# Editing a nanobody against a lectin-like protein from Boletus

The target is a CCL2-like lectin domain-containing protein from Boletus, in the form of this sequence, which may be one domain of it: MAYNGPNPGNYYIINSVLSPTGDQLATNYIGNNVPLVVSTALQFMTQRWKVTGEPNAPQAIAPLVDLHREAGPAGNFAEALLAAGFTWGMTPSGDGYTIADPNSANVWAINIAAEGQQVVLVPQGVGKTQLQVWKFVPA

The binder is a nanobody, numbered here straight along its chain, and it starts as: QVQLVESGGGLVQPGGSLRLSCAASRSISDFNLMGWYRQAPGKERESVASHLRGGNTVYADSVKGRFTISRDNAKNTVYLQMNSLKPEDTAVYYCTTIDRRTYLTSWGQGTQVTVSS

Predicted structure:
Amino acid sequence: MAYNGPNPGNYYIINSVLSPTGDQLATNYIGNNVPLVVSTALQFMTQRWKVTGEPNAPQAIAPLVDLHREAGPAGNFAEALLAAGFTWGMTPSGDGYTIADPNSANVWAINIAAEGQQVVLVPQGVGKTQLQVWKFVPA
Amino acid sequence: QVQLVESGGGLVQPGGSLRLSCAASRSISDFNLMGWYRQAPGKERESVASHLRGGNTVYADSVKGRFTISRDNAKNTVYLQMNSLKPEDTAVYYCTTIDRRTYLTSWGQGTQVTVSS
Repeated sequence: MAYNGPNPGNYYIINSVLSPTGDQLATNYIGNNVPLVVSTALQFMTQRWKVTGEPNAPQAIAPLVDLHREAGPAGNFAEALLAAGFTWGMTPSGDGYTIADPNSANVWAINIAAEGQQVVLVPQGVGKTQLQVWKFVPA
Repeated sequence: QVQLVESGGGLVQPGGSLRLSCAASRSISDFNLMGWYRQAPGKERESVASHLRGGNTVYADSVKGRFTISRDNAKNTVYLQMNSLKPEDTAVYYCTTIDRRTYLTSWGQGTQVTVSS
């Protein structure tokens, strides 16, 4: 699969689907040993992510507030794990990207577009595919 | 449901200090995140300082070195010590928490900070 991700930089990572109240849902680092969640996009420092690596290859995604960590797979969830070279293949989809584990073809998703939903890893294209698309908005 | 009560706002001269308090109706251990944001008239809300479970503290660049977030677990209270205040720090300051189990965000009603000669 040919990846074509965002340029390296700092981003809010926002689900393509708004909450029922019309709010953007941003990926949020809320602590150690917990899955990433989406929260209402409020430009919290914990909602800022650093993307590194070439757009045409798997890229690293790190919480800007703790660069010793990277988003990585933890069972069926994405978590901010101690950095060990975790990378994600980003493929354009609509005005955003799917974020895929290159080893399993699972992608980042939320089960519903609501605050507090955990970022889960699901097979691409299974379920509501709009919830598998993420906008990378410069932070 | 958690109730968050902010206090400690007021009018202060540039260069002055204030300490904001946020008393929670539940134990501090119930939250993955407790923090402060602010909103000035006509501006977007912005995050100021957050305390994450596990002890990590994070600050906006505009307040680093001037503001300190801390907590008193016995009082279920989070503090924001604000030193060297500038007119651009004028805003309503809101306390916020993220529940450890539901991951839902709660907000206080806000406390006004005004920095003016």

Every structure and every outcome below is computed, read from predicted complexes and how good their interfaces look, and nothing has been measured.

1. Tell me whether the Y103N variant is predicted to gain or lose affinity for the target. Tyr103 is in CDR3, where it lies against the target's Ile30, Val37, Gly116 and Gln118 and hydrogen-bonds to Gln118. The prediction is a large gain in affinity, so Y103N is kept and becomes the current lead. Asn103 touches less of the target, keeping Val37 and Gly116, but its side chain now hydrogen-bonds to the backbone of Gly116. A likely reason is that a small polar side chain suits this spot better than a bulky ring, even with fewer neighbors.

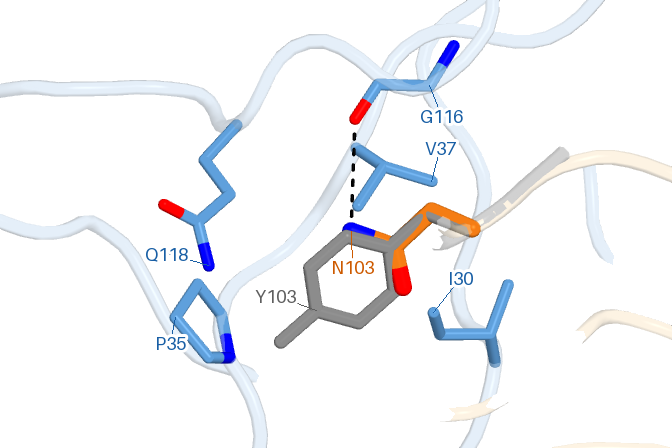
Y103N, with the old side chain in gray, the new one in orange and target residues in blue, including Val37, Gly116 and Gln118. These views use one predicted model apiece and draw its polar contacts as dashes; only those that persist from model to model count as bonds in the text.

2. Is L33A/V58Y/T105E likely to make the binder stickier toward the target? In the current lead, Leu33 in CDR1 brushes the target's Tyr29, Ile30 and Thr46. Val58 in CDR2 sits against Met45 and Val65, and Thr105 in CDR3 hydrogen-bonds to Glu115 through both its backbone and its side chain. No, the variant is predicted to be far less sticky, and the lead stays as it was. The model finds no dependable placement for the new side chains. T105E may contribute, since it sets a negative charge near the target's own Glu115, but the three edits came together and none can be singled out.

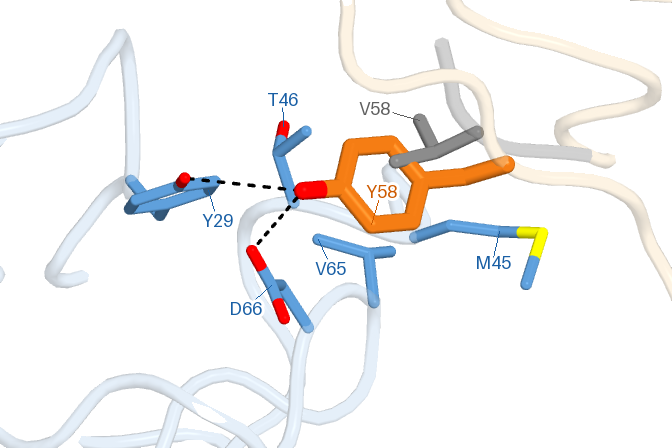
V58Y from the triple edit, near the target's Met45, Thr46 and Val65.

3. How should the N32L/G54L/T105I variant be ranked against the current lead in predicted binding? The binder's Asn32, in CDR1, rests on the target's Ile30. Gly54, in CDR2, only grazes the target's Asn32, and Thr105 holds its two hydrogen bonds to Glu115. The variant is predicted to rank far below the lead, which is unchanged. Again the interface is not modelled with any confidence. All three replacements are greasy, and isoleucine at 105 cannot offer the side-chain hydrogen bond that threonine does, which may be part of the trouble. The trial cannot say how much each edit matters.

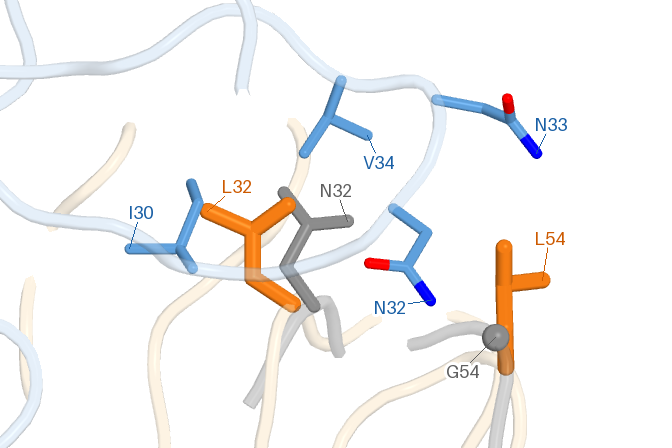
N32L and G54L laid onto the earlier design's pose, near the target's Ile30, Asn32 and Val34.

4. Is predicted binding lost with L33A/R53Q/N103D? Leu33 makes its light contact with Tyr29, Ile30 and Thr46. Arg53, in CDR2, pairs with the target's Asn32 backbone to backbone, and Asn103 holds the backbone of Gly116 while lying against Val37. Yes, binding is predicted to decline sharply, and the lead carries on without these edits. The new residues have no trustworthy position in the model. One possible factor is that N103D swaps a neutral side chain for a charged one of similar size, but the edits are not separated here.

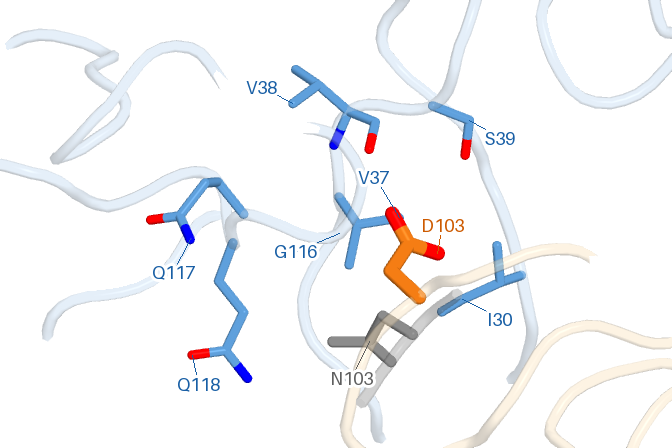
N103D laid onto the earlier design's pose, near the target's Val37, Gly116 and Gln118.

5. Tell me whether the T96Y variant is predicted to gain or lose affinity for the target. Thr96 is at the start of CDR3 and makes no lasting contact with the target. The variant is predicted to gain affinity, by a plain margin, and T96Y is carried forward in the new lead. Tyr96 makes no lasting contact with the target either. The one addition is elsewhere, where the binder's Asn56, in CDR2, now hydrogen-bonds to the target's Asn32. How a change at 96 would bring that about is not clear from the contacts.

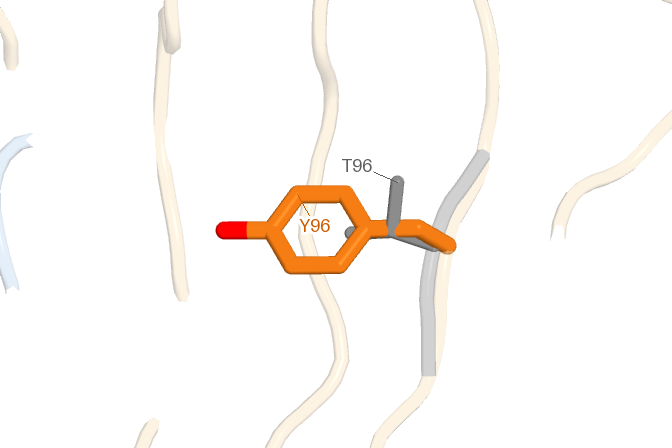
T96Y, with no target residue close enough to be drawn.

6. Is N32D/T102V/N103Y likely to make the binder stickier toward the target? In the current lead, the binder's Asn32 rests on Ile30 and Val34. Thr102, in CDR3, just reaches Gly116, and Asn103 keeps its hydrogen bond to the backbone of Gly116 and its contact with Val37. No, the prediction is a much less sticky binder, and the lead is kept. The model cannot place the altered residues reliably. N103Y undoes the edit from trial 1, so its return to a bulky ring may account for some of the fall, but two other edits changed alongside it.

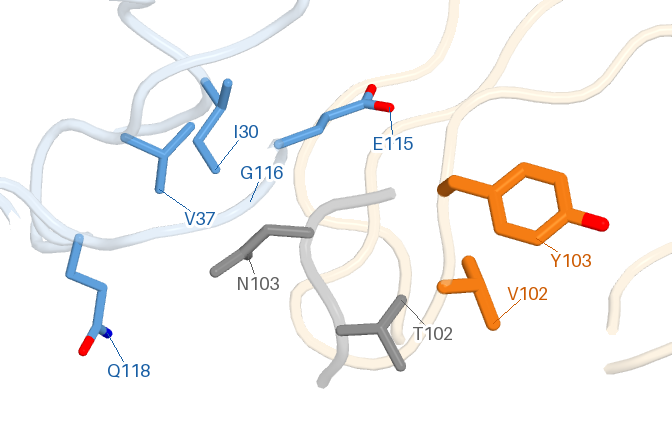
N103Y and T102V laid onto the earlier design's pose, near the target's Val37, Glu115 and Gly116.

7. How should the N32Y variant be ranked against the current lead in predicted binding? The binder's Asn32 touches the target's Ile30 and Val34. The prediction places the variant far below the lead, so the edit is dropped. Tyr32 actually touches the same two residues. The losses are in CDR2, where Leu52 no longer rests on Ile30 and Gly31, and Arg53 gives up its backbone pairing with the target's Asn32. Tyrosine is much larger than asparagine, and its bulk may disturb these neighbors.

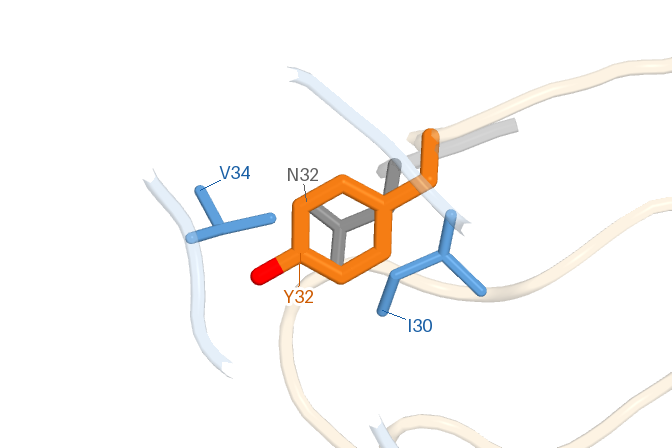
N32Y, beside the target's Ile30 and Val34.

8. Is predicted binding lost with G54D? Gly54 has no side chain to speak of and only skims the target's Asn32. Yes, binding is expected to decline, though less steeply than in trial 7, and the lead stands. Asp54 does form a hydrogen bond to the target's Asn32. In exchange, Arg53 loses its backbone pairing with that residue, and Asn56 loses hydrogen bonds to Tyr29 and Asn32. One new polar contact probably does not repay several lost ones.

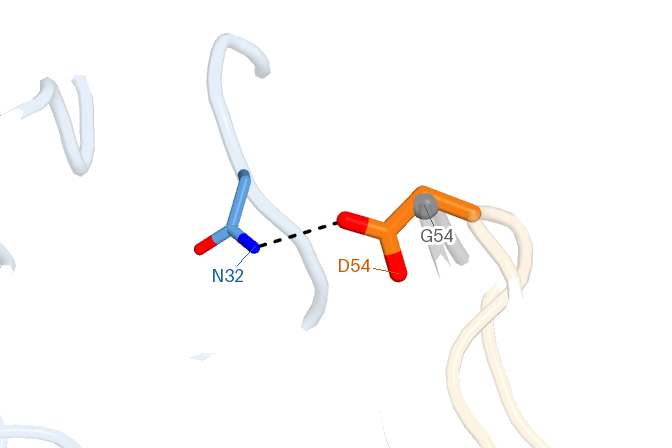
G54D, beside the target's Asn32.

9. Tell me whether the R53V/Y59K/N103A variant is predicted to gain or lose affinity for the target. Arg53 pairs with the target's Asn32 through the backbone, Tyr59 in CDR2 lightly meets Met45, and Asn103 bonds to the backbone of Gly116 and sits against Val37. It is predicted to lose a great deal of affinity, and none of the three edits is adopted. No firm pose emerges. Alanine at 103 has no side-chain group to hydrogen-bond with, which may matter, but the other two edits could be equally to blame.

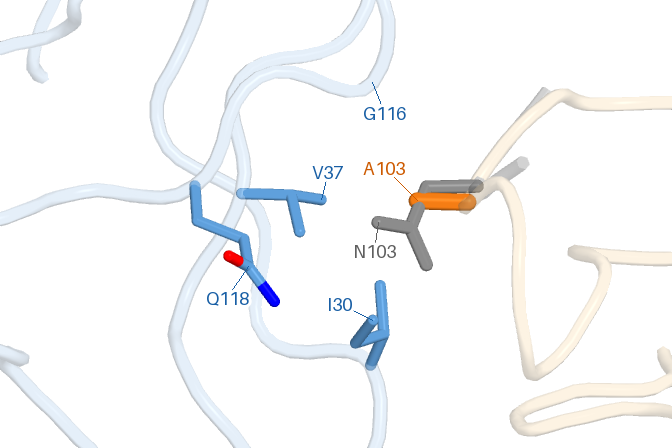
N103A, near the target's Val37, Gly116 and Gln118.

10. Is N32Y/G54D/V58P likely to make the binder stickier toward the target? The first two edits are those of trials 7 and 8, now joined on the same lead by a change at Val58, which sits against Met45 and Val65. Yes, it is predicted to be stickier, by a plain margin, and all three edits enter the current lead. Tyr32 touches Ile30 and Val34, Asp54 hydrogen-bonds to the target's Asn32, and Pro58 keeps both of valine's contacts. Tyr37, in the framework, also gains Leu42. Yet the CDR2 losses seen in trial 7 recur, and Asp54 lies near the target's like-charged Asp66. The contacts do not explain the gain, and since V58P was not tried alone, the credit belongs to the combination.

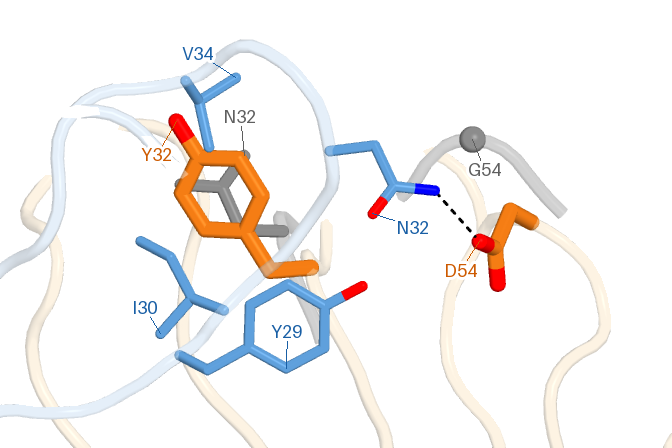
N32Y and G54D, near the target's Ile30, Asn32 and Val34.

11. How should the Y32L variant be ranked against the current lead in predicted binding? Tyr32 rests on the target's Ile30 and Val34. The variant is predicted to rank far below the lead, which keeps its tyrosine. Leu32 still meets Ile30 but not Val34, and Ile98 in CDR3 loses its own hold on Ile30, while Leu33 picks one up. Leucine is smaller and lacks the aromatic ring, which may be why it covers less. Size is not the whole story, as the smaller asparagine reached both residues in an earlier lead.

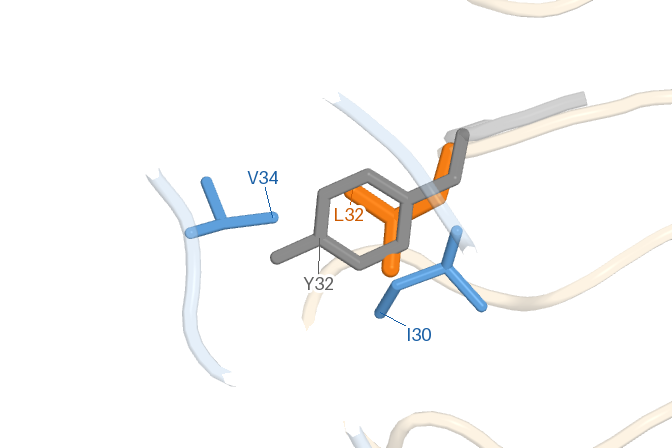
Y32L, beside the target's Ile30 and Val34.

12. Is predicted binding lost with Y59F? Tyr59 lightly meets the target's Met45, and this edit removes only its hydroxyl group. No, binding is predicted to be preserved at about the same level, and the lead continues with tyrosine. Phe59 makes the same light contact. The hydroxyl seems to do little for binding here.

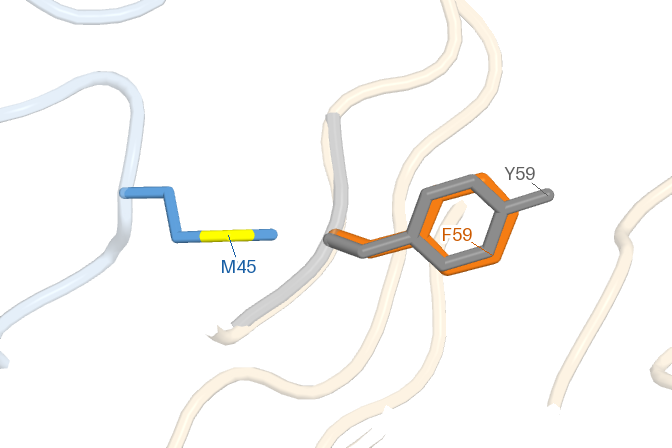
Y59F, beside the target's Met45.

13. Tell me whether the T105Y variant is predicted to gain or lose affinity for the target. Thr105 bonds to Glu115 through both backbone and side chain. The variant is predicted to lose affinity, by a plain margin, so threonine stays. That comes despite a longer list of contacts. Tyr105 hydrogen-bonds to Asn28 and Gln47, lies against Ser39, Leu42 and Phe44, and keeps the backbone bond to Glu115. But the side-chain bond to Glu115 is gone, and Tyr37 loses both its hydrogen bond to the backbone of Leu42 and its packing there. The larger side chain may be crowding Tyr37 out.

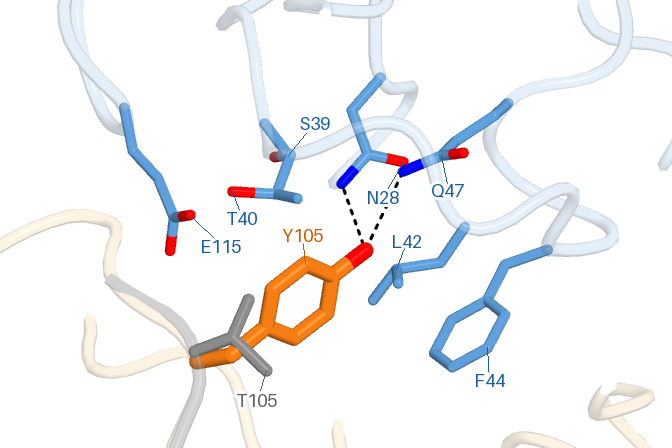
T105Y, near the target's Asn28, Leu42, Phe44, Gln47 and Glu115.

14. Is D54K likely to make the binder stickier toward the target? Asp54 hydrogen-bonds to the target's Asn32 but sits near the negative charge of Asp66, which a lysine would not repel. No, the variant is predicted to be far less sticky, and Asp54 remains in the lead. Lys54 finds no lasting partner on the target, and Tyr37 again loses its contacts with Leu42. Losing the bond to Asn32 probably costs more than easing the charge clash returns.

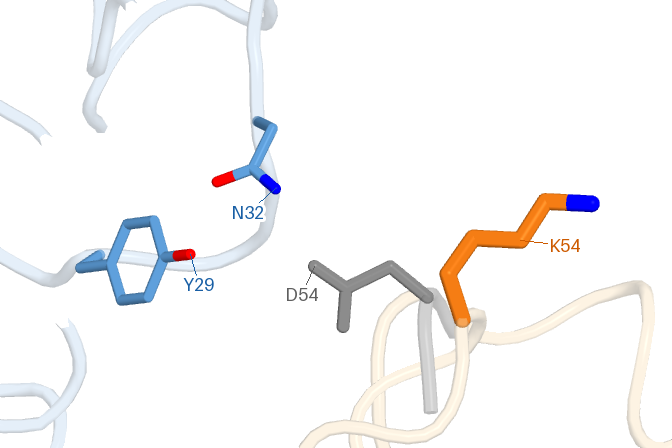
D54K, near the target's Tyr29 and Asn32.

15. How should the L33A variant be ranked against the current lead in predicted binding? Leu33 brushes Tyr29, Ile30 and Thr46, and this edit, part of two earlier groups, is now tried by itself. It is predicted to rank far below the lead, which stays as it was. Ala33 has no steady contact with the target. Leu52 gains Thr46 and Asp54 gains a hydrogen bond to Tyr29, without rescuing the design. The likely reason is lost greasy bulk, though such a light contact does not fully explain so large a drop.

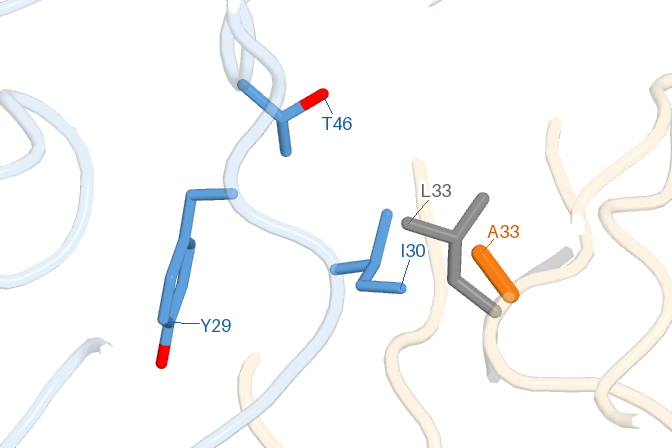
L33A, near the target's Tyr29, Ile30 and Thr46.

The overall best is the design from trial 10, which carries N32Y, G54D, V58P, T96Y and Y103N and is predicted to bind far better than the start: QVQLVESGGGLVQPGGSLRLSCAASRSISDFYLMGWYRQAPGKERESVASHLRDGNTPYADSVKGRFTISRDNAKNTVYLQMNSLKPEDTAVYYCYTIDRRTNLTSWGQGTQVTVSS

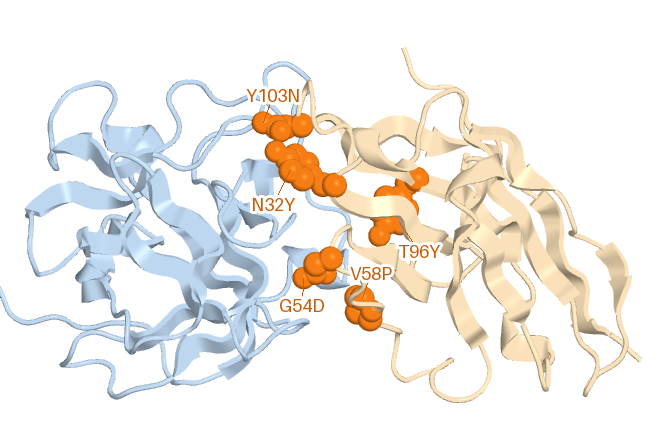
The whole final complex, with the target in pale blue, the binder in pale orange and the side chains that differ from the start as orange spheres.

What does this target want from a binder? At 103, the predictions favor asparagine, a small, neutral, polar side chain that can hydrogen-bond to the backbone of Gly116. Tyrosine is the clearest thing to avoid there, while aspartate and alanine failed only in company with other edits. At 105, they favor threonine, which bonds to Glu115 twice over. Tyrosine adds contacts and still does worse, and glutamate and isoleucine are doubtful, having been tried only in groups.

Around the target's Ile30 and Val34, position 32 depends on its surroundings. Tyrosine is favored alongside Asp54 and Pro58, but not alone in the earlier lead, and leucine is a poor substitute for it. Position 54 behaves the same way, with aspartate favored in that combination and lysine disfavored. Position 33 wants leucine's greasy bulk rather than alanine.

Met45 and Val65 accept a compact, greasy residue at 58, either valine or proline, though the benefit of proline is unproven by itself. At 59, either tyrosine or phenylalanine serves. The framework residues Tyr37, Ser47 and Trp107 cover Leu42, Phe44 and Met45, and edits that cost Tyr37 its hold on Leu42 fared badly. Tyrosine at 96 is favored too, and in the final model it rests on Phe44.

The broader lesson is that a longer list of contacts is not a better interface, and that an edit which fails alone may still be favored in the right company.